Researcher: The target is a bacterial gamma-glutamylcyclotransferase AIG2-like domain-containing protein: MVDEARNELLFSYGTLQLERVQLTSFGRVLEGEDDAMPGYHRTLIEITDPEVLRQSGERFHPIVAPSDDPSDEVAGKVFRITATELAAADRYEVADYQRVAVRLKSGKQAWVYIKA

The starting design is an 87-residue minibinder: SLSPKEEARRLIRLMFKSLEKLVEIYRRLERAKEAGEDTSEIERQFAAQRQALLEVKDRYKAFVEAEAAKEKGNGVEYVSVAELFHV

Co-folded model of the target and the binder:
């Protein structure tokens, strides 16, 4: 099998940073680097669904949004993936999430999933 | 038949149970690699389990979309696949 070039950058501020999530989403552990998304801020939303709480073990999930303070930033990791992998991930975009392009603190151009 | 909330919980439980199985197979695969053993069968099991999980993710996505399309919905906001796996 010939590996496709990993020319797409995907930034994660949440669960995609976990190896077990990467395995489900991409079938492999991803190569990642620390980075940040400037001009955004993180808000934590309490998880109230008992089944999600029990299964995930998390009380909160992150929502990121543009900040009124341009010096704000959201820390995370940027991963290299293939165009095919990016298209497959888009399969799970729903009406309340969209993929947008951002310029990271490092200067890299990357994709990120943002709740609309 | 299940209520929408009960169906959502069933699908969420199935996704996470499938995830647990996938992680277990991955750990077996890594141990076999470190031991220099033949990994062919474990790799097939990993691919099959990953495919099973993708099918449950598809079912849950379809469920959430169908519930969102109802004009007289139950007012429940369901966690999205994106929130679970892509952020």
């Amino acid at each position: 099998m010939v590996d496709e070039a990993r020319n797409e950058l995907l930034f994660s501020y949440g669960t995609l940073q976990l190896e077990r999530v990467q395995l489900t989403s991409f079938g492999r552990v991803l190569e990642g680097e620390d980075d940040a998304m400037p001009g955004y801020h993180r808000t934590l939303i309490e998880i109230t669904d008992p089944e999600v709480l029990r299964q995930s073990g998390e009380r909160f999930h992150p929502i990121v949004a543009p900040s009124d303070d341009p010096s704000d930033e959201v820390a995370g990791k940027v991963f290299r993936i293939t165009a095919t992998e990016l298209a497959a991930a888009d399969r799970y975009e729903v009406a309340d999430y969209q993929r947008v392009a951002v310029r990271l603190k490092s200067g890299k151009q990357a994709w990120v999933y943002i709740k609309a | 038949s299940l209520s929408p909330k009960e169906e959502a919980r069933r699908l969420i439980r199935l996704m996470f149970k499938s995830l647990e199985k996938l992680v277990e197979i991955y750990r077996r695969l890594e141990r076999a690699k470190e031991a220099g053993e033949d990994t062919s069968e474990i790799e097939r099991q990993f691919a099959a389990q990953r495919q099973a999980l993708l099918e449950v993710k598809d079912r849950y996505k379809a469920f959430v979309e169908a519930e969102a399309a109802k004009e007289k919905g139950n007012g429940v906001e369901y966690v999205s696949v994106a929130e679970l796996f892509h952020v």

Where does it sit?

Modeller: Binder helices 1 and 2 cover the target's Arg20 to Val29. Helix 1 also reaches target Glu51 to Ser56, and helix 2 target Arg91 and Tyr92. Helix 3 and the tail lie against target Ser12 to Thr15, Tyr92 and Tyr97. All structures and binding effects here are a model's predictions, not measurements.

Researcher: Taking that as the current lead, does the binder variant Phe16Trp/Phe85Ala bind more tightly?

Modeller: No, it is predicted to bind far less tightly. In the lead, Phe16 in helix 1 rests on target Gln55 and Ser56, and Phe85 in helix 3 on target Val21. Enlarging one ring and removing the other leaves no reliable pose, and either change could be responsible.

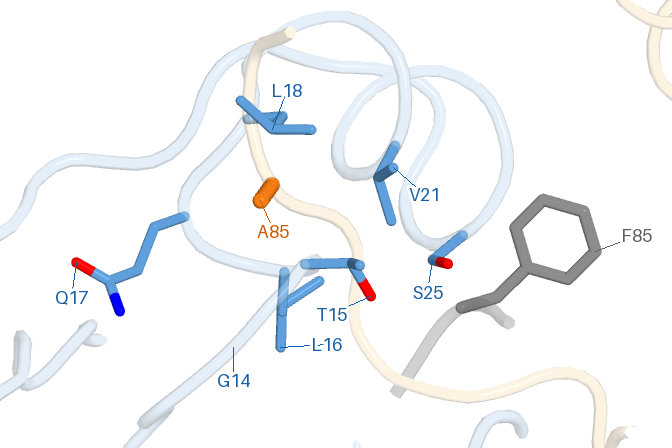
Phe85Ala overlaid on the lead's pose near target Val21 and Ser25, with the old side chain gray, the new one orange and target residues blue. The close-ups each come from a single predicted structure, whose polar contacts are dashed; the description keeps to bonds found in a majority of the models.

Researcher: True or false: Leu84Gln/His86Arg weakens binding.

Modeller: True, the predicted loss is large. In helix 3, Leu84's backbone hydrogen-bonds to target Thr15 and His86 lies against target Tyr92. The variant has no dependable placement, so its contacts cannot explain the loss.

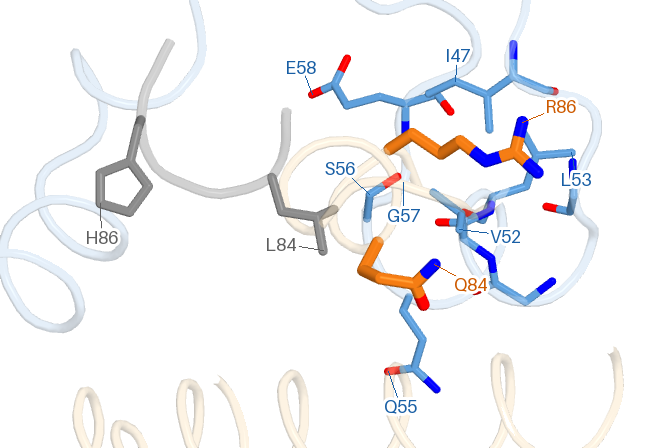
Leu84Gln/His86Arg overlaid on the lead's pose, with target Glu51, Val52 and Gln55.

Researcher: Does Arg27Phe/Ser80Lys/Phe85Met/Val87Ala leave affinity intact?

Modeller: No, predicted affinity drops steeply. Removing helix 1's Arg27 should ease repulsion from target Arg20, and loop residue Ser80 only grazes the target. But Phe85 loses its ring, and the terminal Val87, which meets target Tyr13 and Tyr97, shrinks. With no credible pose, these effects cannot be separated.

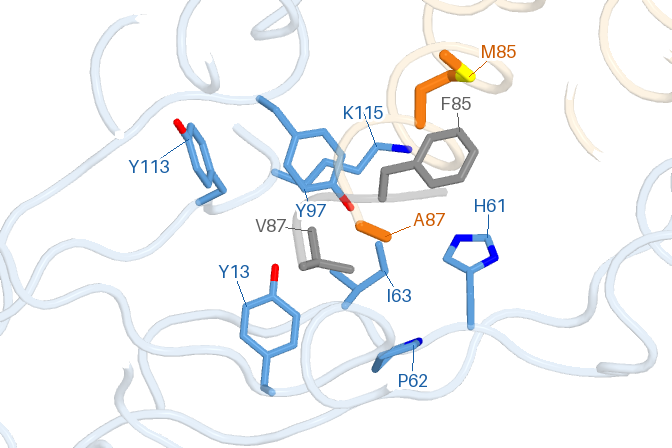
Phe85Met and Val87Ala overlaid on the lead's pose, with target Tyr13, Tyr97 and Tyr113.

Researcher: Could Arg9Ala/Leu22Phe boost binding?

Modeller: No, it likely reduces binding greatly. In helix 1, Arg9 leans on target Glu51, and Leu22 on target Leu23 and Thr24. Alanine may reach too little or phenylalanine crowd its neighbours, but the pose is too uncertain to tell.

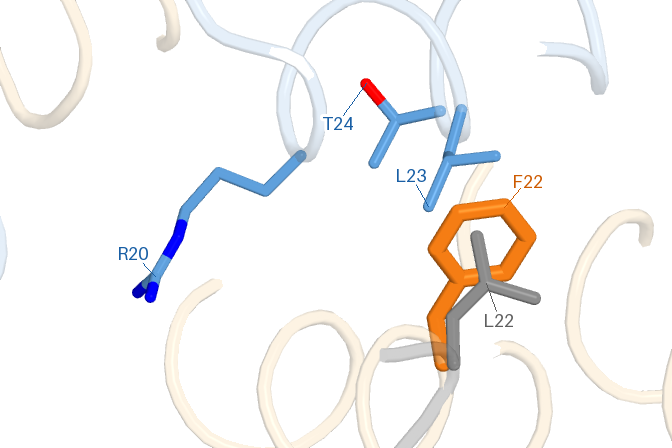
Leu22Phe overlaid on the lead's pose beside target Arg20, Leu23 and Thr24.

Researcher: Does Arg9Gln/Phe46Tyr/Leu84Ala/Phe85Lys loosen the binder's hold?

Modeller: Yes, the modelled hold is much weaker. Arg9 loses its charge, Leu84 shrinks, and helix 2's Phe46, over target Gly27, gains a hydroxyl. Lysine at 85 seems a poor partner for the target's nonpolar Val21, though no trustworthy pose supports that guess.

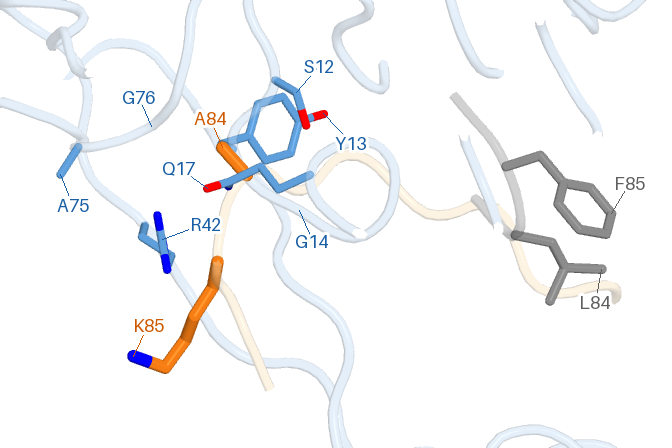
Leu84Ala and Phe85Lys overlaid on the lead's pose, with target Ser12, Tyr13 and Gly14.

Researcher: Is Tyr26Val/Lys61Met worth pursuing?

Modeller: No, it is expected to bind far worse. Tyr26 in helix 1 covers target Leu23 and Val29, while Lys61 in helix 2 lies along target Tyr92. Valine may be too short to span that hydrophobic patch, but the variant's placement is unresolved.

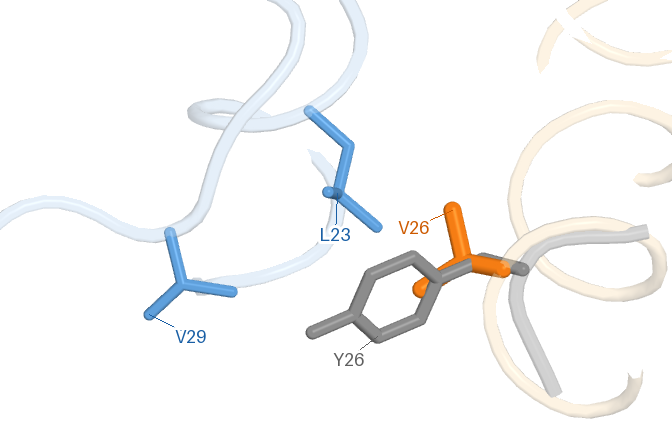
Tyr26Val overlaid on the lead's pose beside target Leu23 and Val29.

Researcher: Does Leu84Ala/Val87Pro bind more tightly than the current lead?

Modeller: No, far less tightly in the prediction. Val87's backbone hydrogen-bonds with target Ser12, Tyr13 and Gly14. Proline lacks an amide hydrogen and could disrupt that network, although Leu84 is trimmed too and no firm pose emerges.

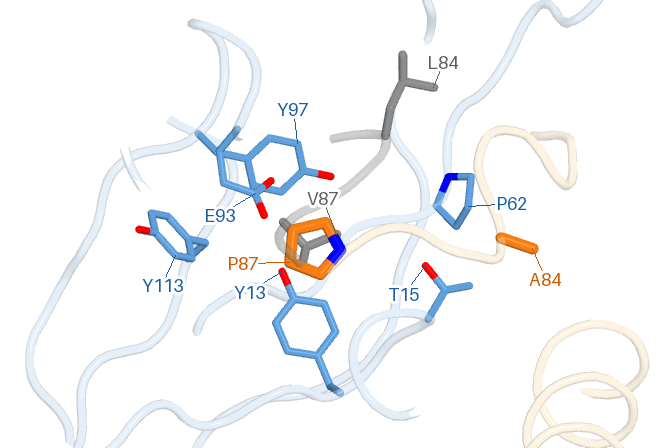
Leu84Ala/Val87Pro with target Tyr13, Thr15 and Tyr97.

Researcher: True or false: Leu19Tyr/Phe46Val/Ser80Asn/Val87Ala makes a weaker binder.

Modeller: True, much weaker by prediction. Leu19 in helix 1 fits against target Arg20 and Thr24. It grows, Phe46 and Val87 shrink, and the peripheral Ser80 stays polar. Without a settled pose, no single cause stands out.

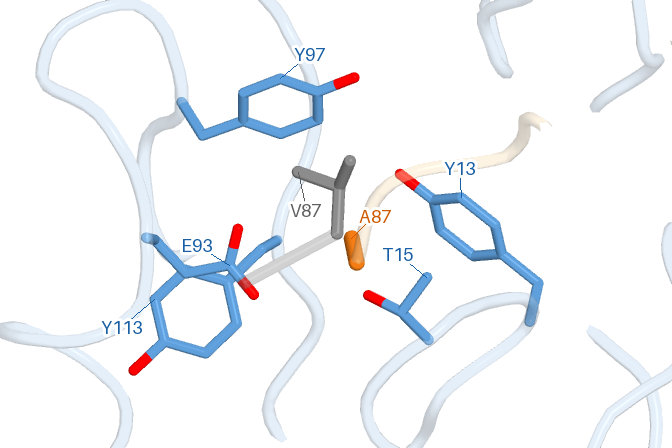
Val87Ala with target Tyr13, Tyr97 and Tyr113.

Researcher: Does affinity survive Val79Glu/Val81Ile?

Modeller: No, computed affinity falls sharply. Loop residue Val79 touches target Val52, and helix 3's Val81 touches target Tyr92. A charge against a nonpolar neighbour could be costly, as could extra bulk at 81, but the geometry is unreliable.

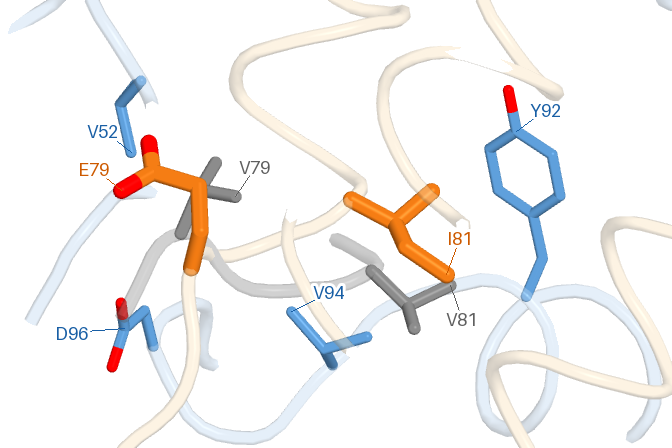
Val79Glu/Val81Ile with target Val52, Tyr92, Val94 and Asp96.

Researcher: Could Lys57Ser/His86Asn strengthen binding?

Modeller: No, a large reduction is predicted. Lys57 in helix 2 and His86 both rest on target Tyr92. Smaller side chains might leave that ring uncovered, though there is no convincing pose to check.

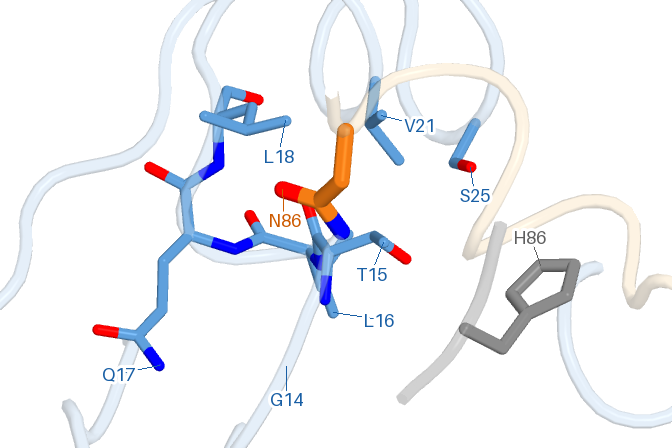
His86Asn overlaid on the lead's pose, with target Thr15, Val21 and Ser25.

Researcher: Does Val81Ala/Ala82Asn reduce the hold?

Modeller: Yes, the predicted hold is far weaker. These helix 3 residues meet target Tyr92 and Tyr97 respectively. Less hydrocarbon and more polarity may suit those rings poorly, but the model cannot place this variant with confidence. The starting design remains the current lead.

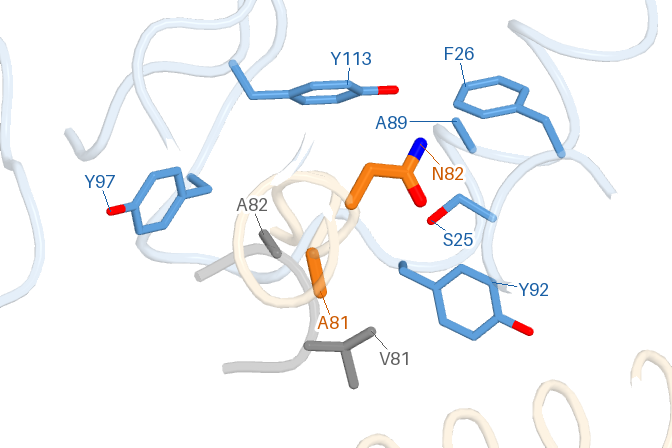
Val81Ala/Ala82Asn overlaid on the lead's pose near target Tyr92, Tyr97 and Tyr113.

Researcher: Is Glu77Arg/His86Gln worth taking further?

Modeller: Yes, it is predicted to bind far better and becomes the current lead. Where His86 lay on target Tyr92, Gln86 hydrogen-bonds to the backbone of target Ala89 and touches target Tyr113. Its amide may have a reach that asparagine and arginine do not match. Loop position 77, previously without a steady contact, now puts arginine near the target's like-charged Lys115. That hardly explains a gain, but neither substitution appears alone.

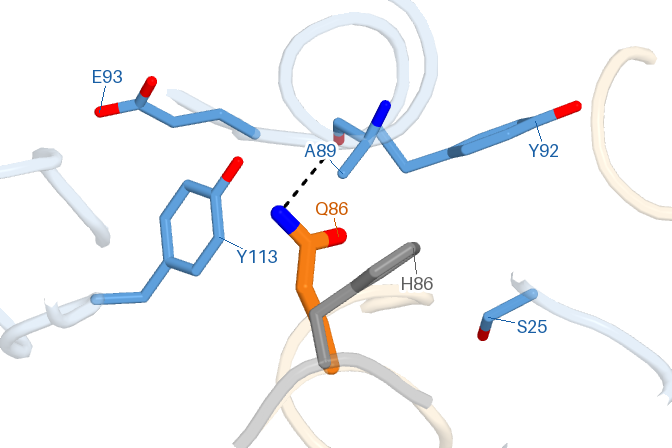
His86Gln with target Ala89, Tyr92 and Tyr113.

Researcher: Does Phe16Met/Val87Phe bind more tightly than this lead?

Modeller: No, predicted binding is far weaker. Met16 keeps target Gln55 but loses Ser56. Phe87 retains the backbone hydrogen bonds and adds target Tyr113, yet binder Arg13 stops resting on target Glu51, Ala82 leaves target Tyr97, and Glu83 loses its salt bridge to target Lys115. The larger terminal ring may displace helix 3.

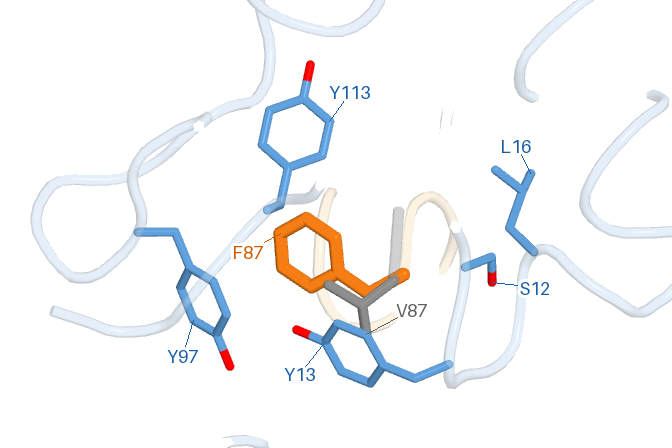
Val87Phe with target Tyr13, Tyr97 and Tyr113.

Researcher: True or false: Ala8Ser/Ala82Leu weakens binding.

Modeller: False, predicted binding strengthens, and both substitutions carry forward. Position 8 in helix 1 makes no steady contact either way. Leu82 trades target Tyr97 for Val94, while binder Gln86 gains a hydrogen bond to that valine's backbone. Some contacts around target Thr24 and Phe26 lapse. The added hydrophobic surface plausibly helps, although Ser8 could act indirectly.

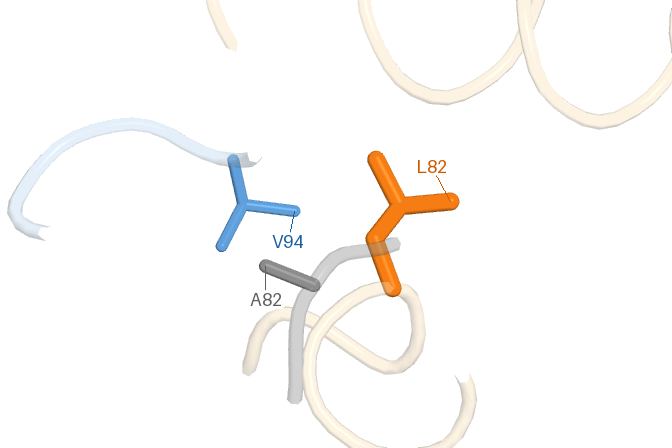
Ala82Leu beside target Val94, with the earlier binder overlaid on the new pose.

Researcher: Does Leu19Gln/Glu30Arg/Phe46His/Arg50Phe leave affinity intact?

Modeller: Predicted affinity actually increases, making this the current lead. Gln19 still rests on target Arg20 and adds a hydrogen bond to target Thr24. Helix 1's position 30, formerly without a steady contact, now forms a salt bridge with target Glu19. His46 keeps target Gly27 but loses Leu23.

In helix 2, Phe50 gives up arginine's hydrogen bonds to the target backbone and lies across target Ser25, Phe26 and Gly27. Binder Lys57 gains a hydrogen bond to target Thr24's backbone, and Asp58 a salt bridge with target Arg91. Better polar pairing and a flat ring over this stretch may together outweigh the losses.

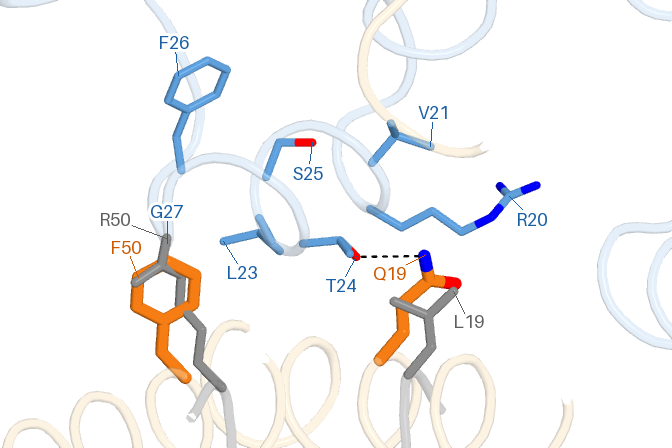
Leu19Gln and Arg50Phe with target Arg20, Thr24, Ser25, Phe26 and Gly27.

Researcher: Could Phe16His/Glu83Lys boost binding?

Modeller: No, it likely reduces it. His16 touches target Gln55 but not Ser56. Helix 3's Glu83 rests on target Tyr97 near the like-charged Asp96, so charge reversal sounds attractive, yet Lys83 makes no steady contact. The pose shifts and binder Ile12 leaves target Glu51 and Val52, suggesting that lost packing outweighs any relief from repulsion.

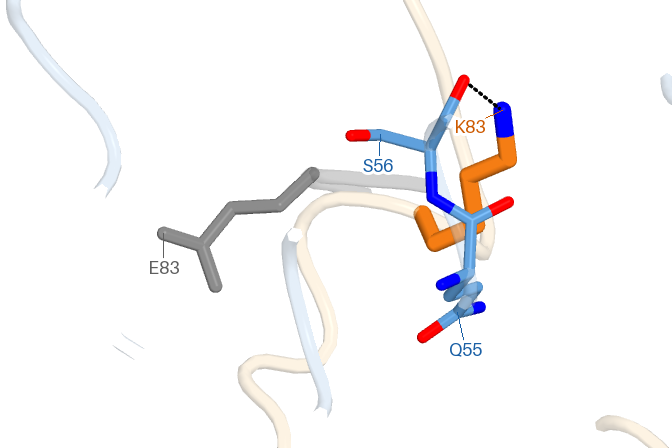
The Phe16His/Glu83Lys variant near target Gln55 and Ser56, with the earlier binder overlaid on the new pose.

Researcher: Does Leu53Val/Asp58Arg loosen the hold?

Modeller: Yes, the modelled hold weakens. Both sit in helix 2. Val53 scarcely reaches target Thr24, which leucine packed against. Arg58 forfeits aspartate's salt bridge with target Arg91 and its hydrogen bond to target Tyr92. Either loss could matter, and binder Gln19's hydrogen bond to target Thr24 also disappears.

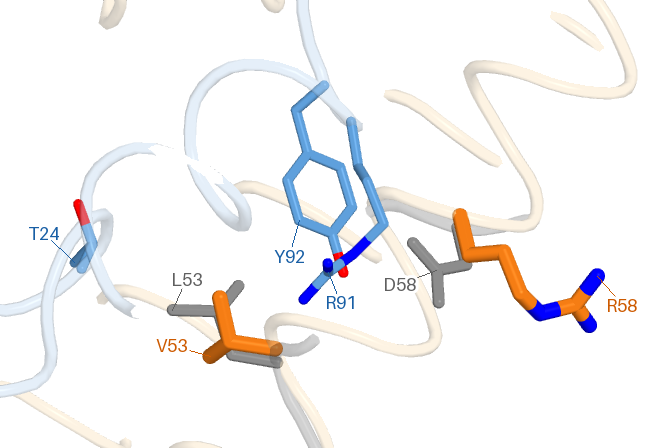
Leu53Val/Asp58Arg with target Thr24, Arg91 and Tyr92.

Researcher: Is His46Lys/Leu53Phe/Leu54Lys/Val87Ala worth pursuing?

Modeller: No, it is predicted to bind worse. Lys46 swaps packing on target Gly27 for a hydrogen bond to its backbone, Phe53 still meets target Thr24, and helix 2's position 54 still only brushes target Tyr92. Ala87 keeps valine's backbone bonds and contact with target Tyr13. Those contacts explain little, but binder Gln19 and Lys57 lose their hydrogen bonds to target Thr24, perhaps crowded by Phe53.

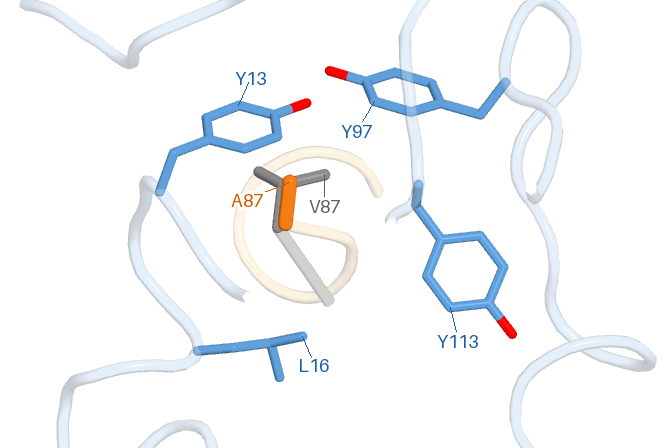
Val87Ala with target Tyr13, Leu16, Tyr97 and Tyr113.

Researcher: Does Glu83Ile/Leu84Asp bind more tightly than the current lead?

Modeller: No, less tightly in the model. Ile83 touches target His61 instead of Tyr97. Asp84 preserves the backbone bond to target Thr15 but loses leucine's contact with target Val52, presumably a poor partner for a carboxylate. Binder Gln19 again loses its hydrogen bond to target Thr24.

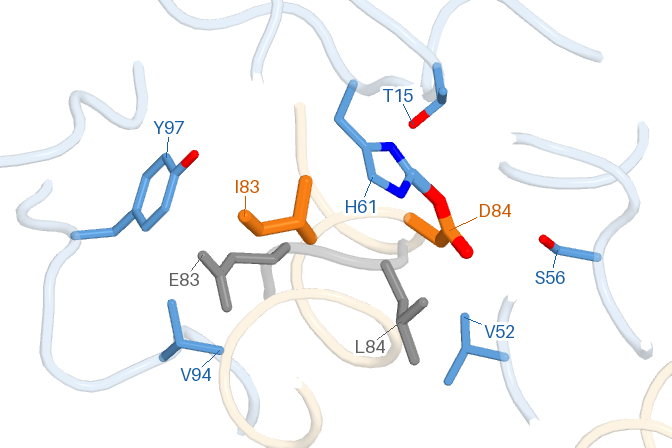
Glu83Ile/Leu84Asp with target Thr15, Val52, His61 and Tyr97.

Researcher: Which design is best overall?

Modeller: The one carrying Ala8Ser/Leu19Gln/Glu30Arg/Phe46His/Arg50Phe/Glu77Arg/Ala82Leu/His86Gln, which has a confidently modelled interface and far better predicted binding than the start: SLSPKEESRRLIRLMFKSQEKLVEIYRRLRRAKEAGEDTSEIERQHAAQFQALLEVKDRYKAFVEAEAAKEKGNGVRYVSVLELFQV

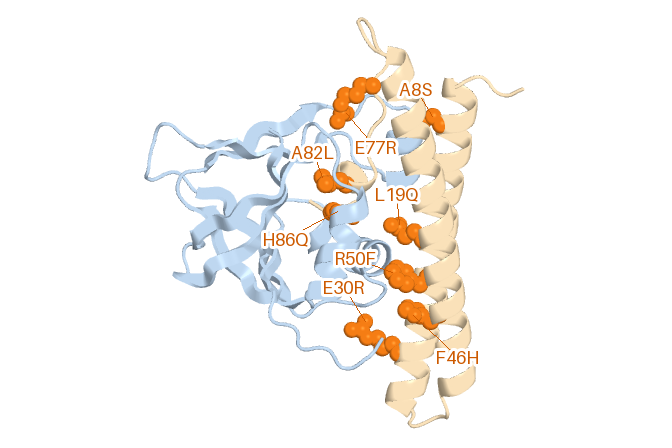
The final complex, with the target pale blue, the binder pale orange and side chains that differ from the start as orange spheres.

Researcher: What does this target want from a binder?

Modeller: The predictions favor a closely fitted helix 3 and tail. Binder Val87 supplies backbone hydrogen bonds to target Ser12, Tyr13 and Gly14, and Gln86 bonds to target Ala89's backbone. Hydrophobic side chains surround them: Leu84 on target Val52, Phe85 on target Val21, and Leu82, which in this design meets target Tyr92, Tyr97 and Tyr113.

Along helices 1 and 2, they favor rings at binder positions 16, 26 and 50, with Leu53 and the hydrogen-bonding Gln19 and Lys57 around target Thr24. Opposite charges pair binder Arg30 with target Glu19, Asp58 with target Arg91, and loop residue Arg77, in the final pose, with target Asp96.

They discourage replacing Phe16 or Phe85, resizing Leu53 or Val87, putting acids against target Val52, and reversing the charge at 58. Every substitution comes with at least one other, so these preferences are inferred from combinations.